# Mutating a nanobody against a Deinococcus ester cyclase

The starting design was a 125-residue nanobody that sat across a helix and the neighboring strands of an ester cyclase from Deinococcus malanensis. The structures and effects described here all came from computer models, and none was tested at the bench.

Target sequence: MTGTLEQTQSMATREFMGRYAQALQGPKTPERLNELIADDTLLRHIAEAEAALPGYTIDVEDLVIEGSKAVLRGRLCGVQRGEFHGVPPTGREVNVPIFVMYDVQNGRITRHWMMLDTLAMMQQLGVVSA

Starting nanobody: QVQLVESGGGLVQAGGSLRLACIASGRTFDNNYMAWFRQAPGKEREFVAAINKRGNLTYYGESVKGRFTISRDNAKNTVYLQMNRLKPEDTAVYFCAARTTPRGGLLKPEGYDFWGQGTQVTVSS

In silico complex, binder last:
């Protein structure tokens, strides 16, 4: 039954991730995010990113789905207007590669694992020379 | 670089369907998003739909969600827009767009570098 159940889960996960990816293109209100995210750590990370990069987006380039897991490959895009990773506001644009793996259960994200190109970000912010 | 040629526009009655196609050529097409935008007379260019290179992630404007389907055939370097249950308010010039710079703005005209000439879609009662 693994294959048939996994295919059904994959379709549901895919549909959810489409909604999530589109939500990442716009305003990230707590009401909207709580409908999509049950992972408190992810909610905190989004709030921190929004404070530093108001109105940031995730420009999703690819999405890989298997069962209830999804991997998003994309770019974090925004303008730094608040402190971010110890860097005072620079007003500079950020456009860096990001990978996030998600567990999706009952129509919400329950866990995530994120990797972001911090070196590229620091170079774009002018903290590290290219 | 990228040349985009739209086809499939025309006159159709409300409730009808049309399928637009956009053939792309150029060195950078394999790694780009493709999108459809539309512009009605006197209005700003409006986002309609976008699809990633792999074809497994799609975005839709709220006014077309559930009625329009974007798809692509990478072997033919072609993106399609299947438009169902057409309404008079869908009347517009439809533009195919492509991007070579992944700097955000995926749902905005500013996020795209290359544009076709457009194809007219007219929906009558």
């Amino acid at each position: 039954m693994t294959g048939t159940l996994e295919q059904t889960q994959s379709m549901a996960t895919r549909e959810f991730m489409g909604r999530y990816a589109q939500a990442l293109q716009g305003p990230k209100t707590p009401e909207r995010l709580n409908e999509l995210i049950a992972d408190d750590t992810l909610l905190r990370h989004i709030a921190e990113a929004e404070a530093a990069l108001p109105g940031y987006t995730i420009d999703v380039e690819d999405l890989v789905i298997e069962g209830s897991k999804a991997v998003l490959r994309g770019r974090l895009c925004g303008v730094q207007r608040g402190e971010f990773h110890g860097v005072p506001p620079t007003g500079r644009e950020v456009n860096v590669p990001i990978f996030v793996m998600y567990d999706v259960q009952n129509g919400r994200i329950t866990r995530h694992w994120m990797m972001l190109d911090t070196l590229a970000m620091m170079q774009q912010l002018g903290v590290v020379s290219a | 670089q990228v040349q985009l040629v739209e086809s499939g526009g025309g006159l159709v009655q409300a409730g009808g369907s049309l399928r637009l196609a956009c053939i792309a050529s150029g060195r950078t097409f394999d790694n780009n998003y493709m999108a459809w935008f539309r512009q009605a007379p006197g209005k700003e260019r409006e986002f309609v739909a976008a699809i990633n290179k792999r074809g497994n992630l799609t975005y839709y404007g709220e006014s077309v969600k559930g009625r329009f389907t974007i798809s692509r055939d990478n072997a033919k370097n072609t993106v399609y827009l299947q438009m169902n249950r057409l309404k008079p308010e869908d009347t517009a010039v439809y533009f195919c767009a492509a991007r070579t710079t992944p700097r955000g703005g995926l749902l905005k005209p500013e996020g795209y570098d290359f544009w076709g000439q457009g194809t007219q879609v007219t929906v009558s009662s």

Residues are numbered sequentially along each chain, with no antibody numbering scheme. The nanobody's CDR2 reached both surfaces, with L57 and Y59 against the target's helix and N52, R54 and N56 making polar contacts along target strand residues E61 to L63. Y33 in CDR1 met the same strand, and R99 in CDR3 formed a salt bridge with the target's D59. Each candidate added mutations to the template, meaning the best design up to that point.

Candidate 1 was Y33R/L107N. Y33 had rested on the target's V60 and hydrogen-bonded to its backbone, while L107 in CDR3 lay against target Q25. When the pair was modeled, the complex was strongly destabilized, and no reliable pose emerged. Trading a ring and a greasy side chain for polar ones may have cost packing at both sites.

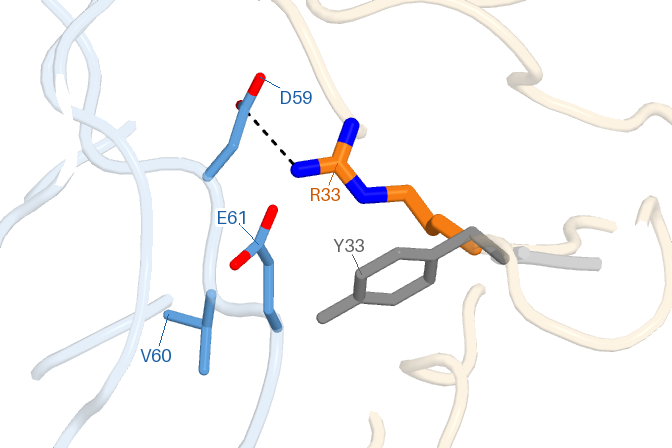
Y33R near target D59, V60 and E61, with the old side chain in gray, the new one in orange and target residues in blue. Here and below, any dashes link polar atoms that lie close in one sampled model; the discussion ignores those that don't recur across predictions.

Candidate 2 was Y59I/L106K. Y59 had covered the target's helix at A21, Q22 and Q25, whereas L106 in CDR3 only grazed target Q25 and D59. The nanobody bearing these mutations fell far short of the template in predicted binding and could not be placed with confidence. Losing tyrosine's broad face was a plausible cause, though the lysine could have contributed.

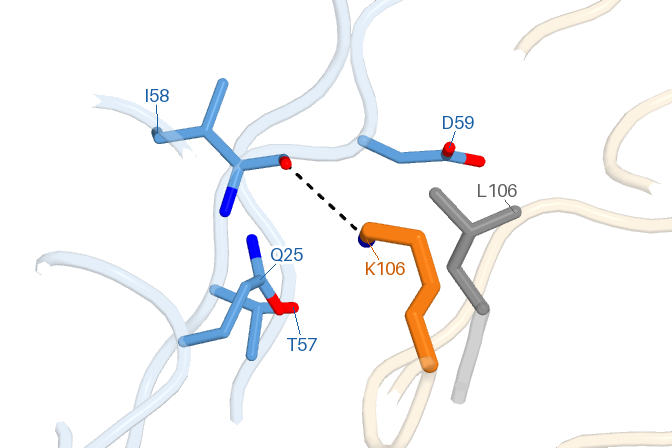
L106K beside target Q25, T57, I58 and D59.

Candidate 3 was P102L/L106F, both in CDR3. P102 had leaned on the target's R75 and made a backbone hydrogen bond to its N95, and L106 was a marginal contact. Set against the template, the variant's computed binding was much inferior, with no dependable pose. Proline restricts the backbone, so its removal may have loosened the loop.

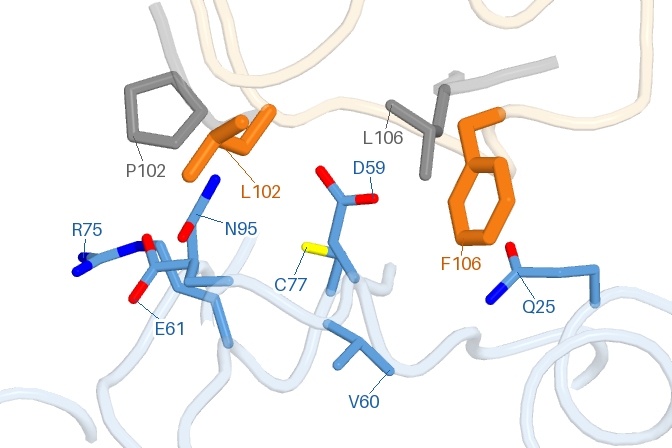
P102L/L106F with target Q25, D59, E61, R75 and N95.

Candidate 4 was L57V/R103Y. L57 had nestled against the target's A21 and V60, while R103 in CDR3 brushed target D59, C77 and N95. Modeling the pair destabilized the complex and left the pose uncertain. Valine may have been too short to span helix and strand, but its effect could not be separated from the tyrosine's.

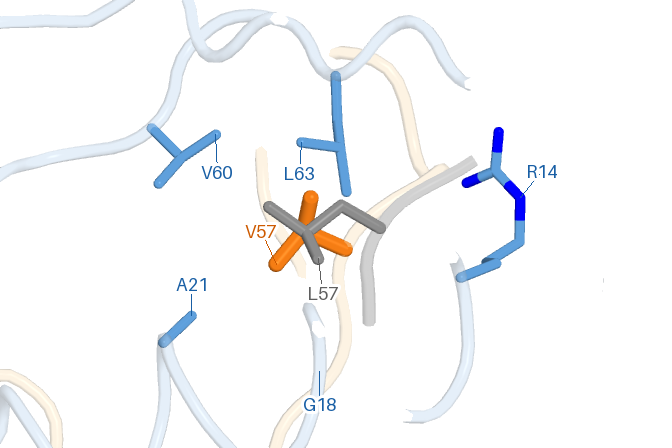
L57V among target R14, G18, A21, V60 and L63.

Candidate 5 was G104A/L106N. Both CDR3 residues had made only glancing contacts, G104 with the target's T57, D59 and C77, and L106 with its Q25 and D59. This nanobody was predicted to underperform the template and had no convincing pose. Such faint contacts explained little, although glycine allows backbone turns that alanine resists.

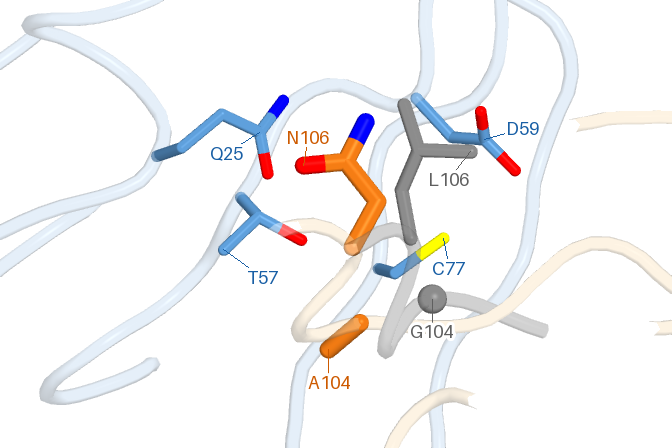
G104A/L106N near target Q25, T57, D59 and C77.

Candidate 6 was N52L/T58V, both in CDR2. N52 had hydrogen-bonded to the backbone of the target's E61, and T58 had no steady contact. The variant's predicted binding was superior, and it became the template. L52 now packed against target E61, as did P102, while V58 just reached target Q22. N56 lost its hydrogen bonds to target R14 and L63, and R54 its packing on target D62. Nonpolar contact with the carbon portion of the glutamate may have outweighed those losses, though neither mutation was tried alone.

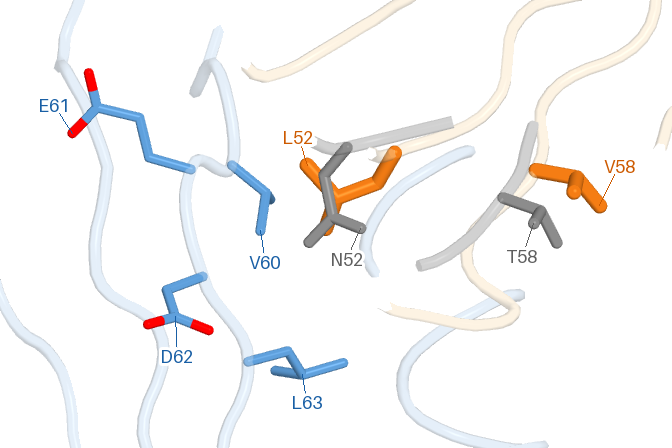
N52L/T58V alongside target V60, E61, D62 and L63.

Candidate 7 was Y33W/L106N. Y33 still hydrogen-bonded to the backbone of the target's V60, and L106 by now rested on target Q25. When these mutations were modeled, the complex was stabilized, so both were carried forward. W33 kept the hydrogen bond, and N106 lightly touched target Q25 and D59. In CDR2, L52 gained contact with target V60, R54 with D62 and G55 with R14, while L57 left target A21 and Y59 left Q25. Tryptophan, another aromatic hydrogen-bond donor, may have helped seat the neighboring loop. The success of a pair containing L106N also cast suspicion on G104A in candidate 5, although the templates differed.

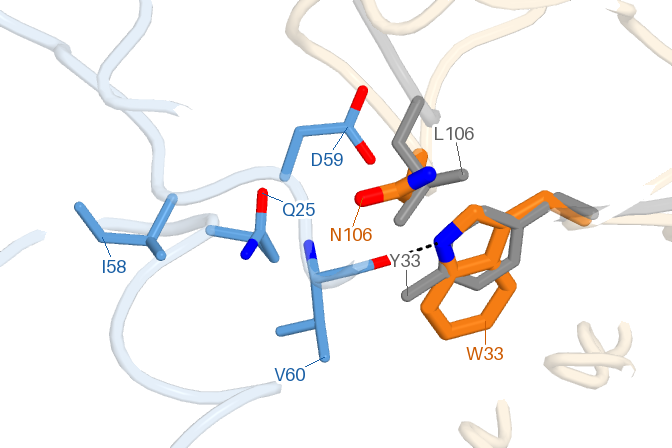
Y33W/L106N with target Q25, I58, D59 and V60.

Candidate 8 was L57A/G104Y. L57 had been touching the target's G18, V60 and L63, and G104 skimmed its T57, D59 and C77. The nanobody bearing this pair did far worse than the template in the prediction and found no trustworthy pose. Alanine probably left a hydrophobic patch uncovered, and tyrosine may have crowded or reshaped CDR3.

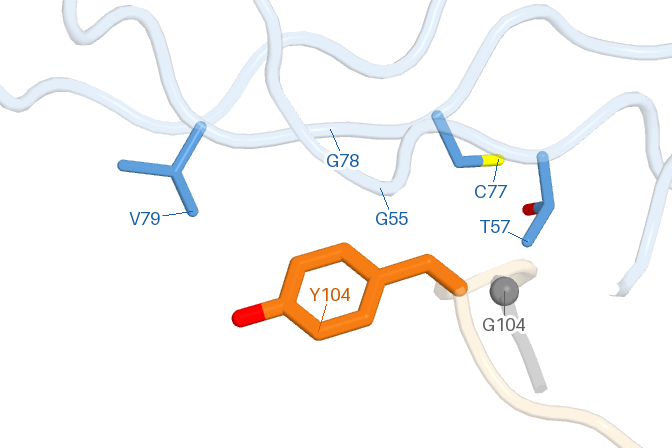
G104Y near target T57, C77, G78 and V79.

Candidate 9 was P102I/R103F. P102 had contacted the target's E61, R75 and N95, and the backbone of R103 hydrogen-bonded to target D59. Beside the template, the variant's expected binding was far inferior, and its placement was unresolved. As in candidate 3, the loop may have needed proline's shape more than extra hydrophobic bulk.

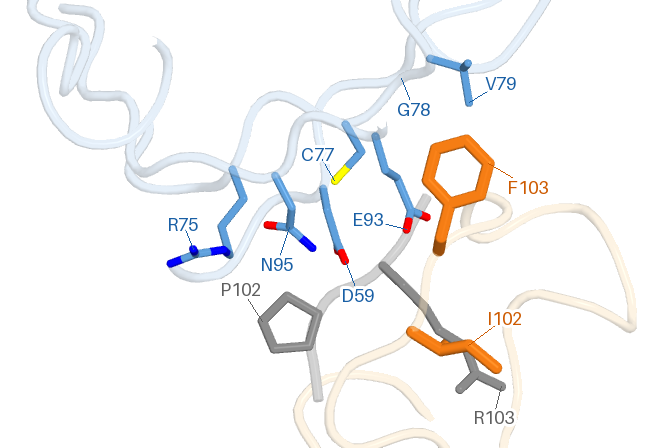
P102I/R103F laid onto the template's pose, near target D59, R75, C77 and N95.

Candidate 10 was Y59N/R99H. Y59 had lain over the target's A21 and Q22, and R99 paired with target D59. Modeling these mutations greatly destabilized the complex. N59 reached only target Q22, H99 made no steady contact, and N32 in CDR1 lost its hydrogen bond to the backbone of target E61. A new salt bridge from R54 to target D62 apparently could not compensate. Histidine, being shorter and mostly uncharged, was probably a poor partner for the aspartate.

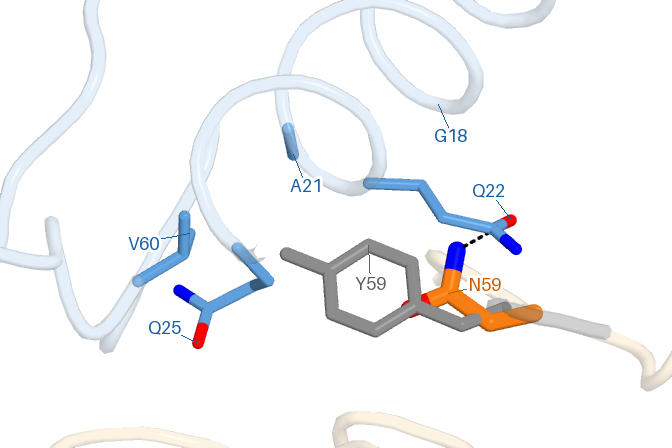
Y59N facing target G18, A21, Q22, Q25 and V60.

Candidate 11 was W33V/N106A. W33 had hydrogen-bonded to the backbone of the target's V60, while N106 grazed target Q25 and D59. This nanobody badly underperformed the template in computed binding. V33 had no lasting contact, A106 touched much what N106 had, and L107 slipped off target Q22. CDR2 gained contacts, including the salt bridge from R54 to target D62, to no avail. The likelier culprit was valine, whose side chain cannot donate a hydrogen bond.

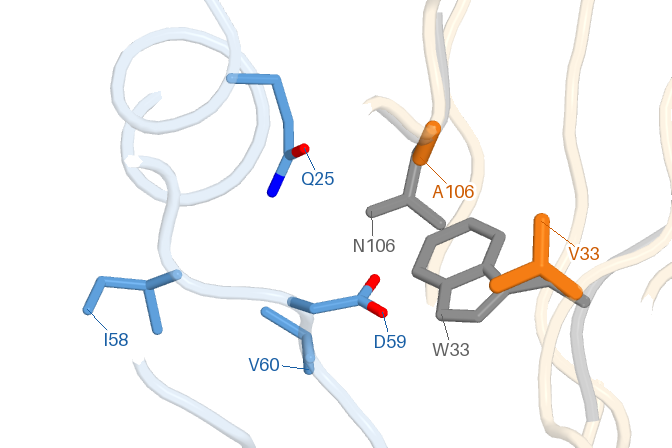
W33V/N106A beside target Q25, I58, D59 and V60.

Candidate 12 was N31I/L57M. N31 in CDR1 had no steady contact, and L57 sat against the target's G18, V60 and L63. Compared with the template, the variant was predicted to bind better, and it took over that role. M57 kept those contacts and added target M17 and A21, while I31 stayed out of steady contact. New backbone hydrogen bonds joined R54 to target L63 and N106 to target Q25, and Y59 reached target G18. Methionine's long, flexible side chain likely filled the space between helix and strand more fully, though an indirect effect of I31 remained possible.

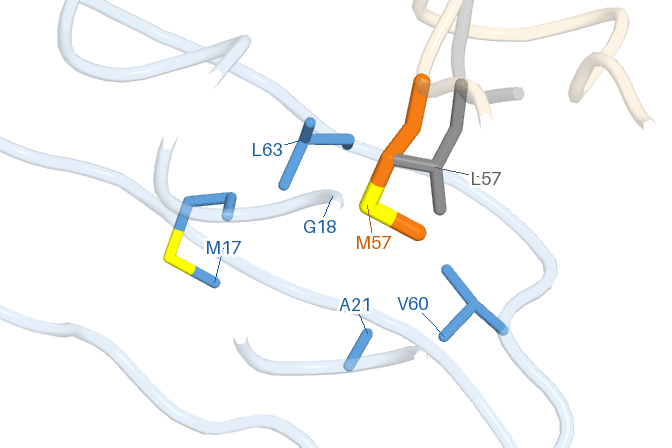
L57M among target M17, G18, A21, V60 and L63.

Candidate 13 was M57Y/Y59T. M57 had filled that space, with Y59 next to it on the target's G18, A21 and Q22. When the pair was modeled, the complex was severely destabilized and no clear pose remained. A rigid ring with a polar tip may have fitted poorly at 57, while threonine offered the helix much less surface.

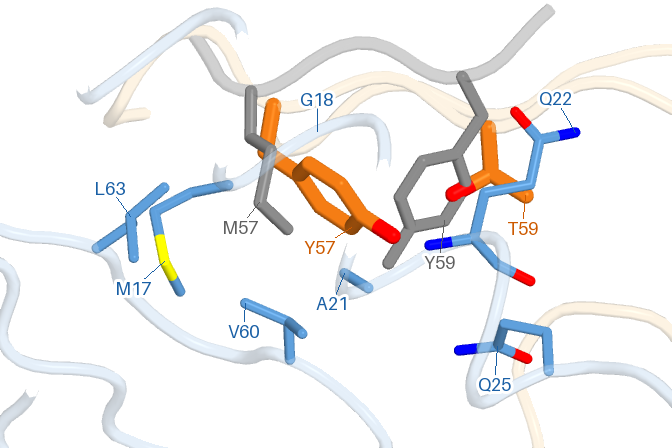
M57Y/Y59T with target M17, G18, A21, Q22, V60 and L63.

Candidate 14 was G55E/P102D. The backbone of G55 had hydrogen-bonded to the target's R14, and P102 leaned on target R75. The nanobody bearing both acids was predicted to trail the template by a wide margin, and its pose shifted. E55 formed a salt bridge with target R14, and D102 formed one with target R73 but also sat near the like charge of target E61. L52 came away from target V60 and E61, and R54 from D62. The new charge pairs seemingly could not repay the repulsion and lost packing.

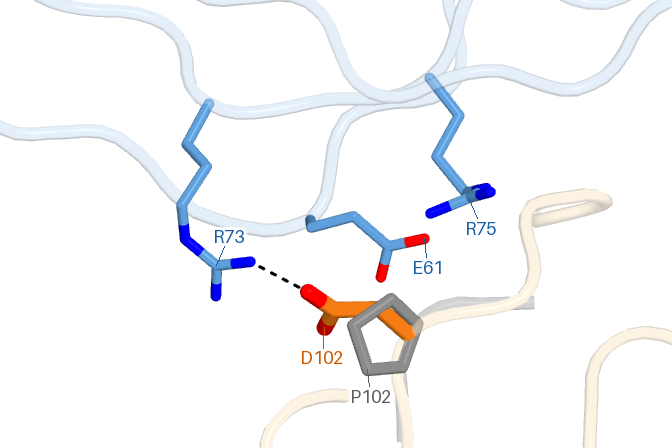
P102D near target E61, R73 and R75, with the template laid onto the candidate's pose.

Candidate 15 was M57F/R99K. M57 had touched the target's M17, G18, A21, V60 and L63, and R99 held the salt bridge to target D59. Set against the template, the variant's modeled binding was far inferior. Yet F57 touched the same residues and K99 kept the salt bridge, so these contacts did not explain the drop. L52 lost its packing on target V60 and D62, and R54 on D62, hinting that the stiffer ring or the lysine's different geometry had nudged CDR2.

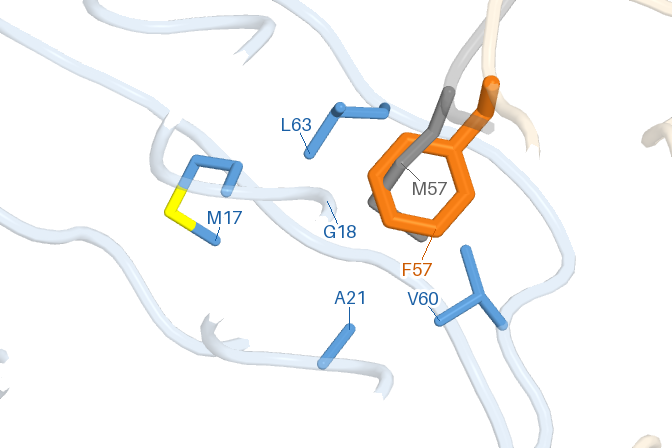
M57F among target M17, G18, A21, V60 and L63.

The best design overall was candidate 12, carrying N31I/Y33W/N52L/L57M/T58V/L106N. Its predicted binding was far better than the starting design's, and its interface was modeled with confidence.

Final nanobody: QVQLVESGGGLVQAGGSLRLACIASGRTFDINWMAWFRQAPGKEREFVAAILKRGNMVYYGESVKGRFTISRDNAKNTVYLQMNRLKPEDTAVYFCAARTTPRGGNLKPEGYDFWGQGTQVTVSS

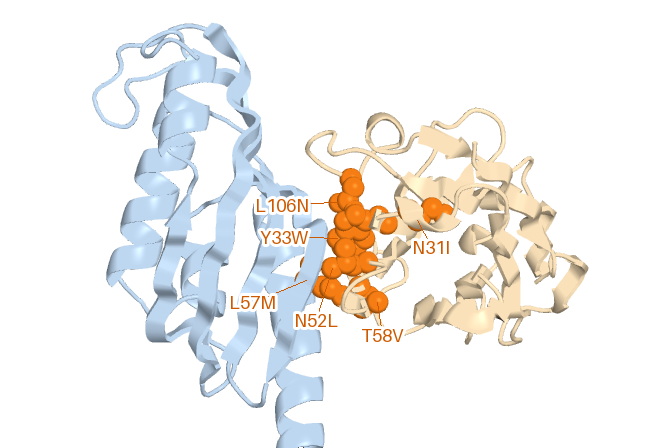
The final complex, with the target in pale blue, the nanobody in pale orange and side chains that differ from the start as orange spheres.

Every mutation was tested in a pair, so the lessons for single positions are inferences. The predictions favored a flexible hydrophobic side chain at nanobody position 57, ideally methionine, between the target's helix and its V60 and L63. Along the target's V60 to D62 stretch, they favored leucine at 52 for packing and an aromatic hydrogen-bond donor at 33. They also favored keeping Y59 on the helix, R99 opposite target D59 and P102 against target R75, with N106 and L107 meeting target Q25. They argued against shrinking 33, 57 or 59, putting a ring at 57, replacing G55, P102 or G104, and adding salt bridges at the expense of close packing.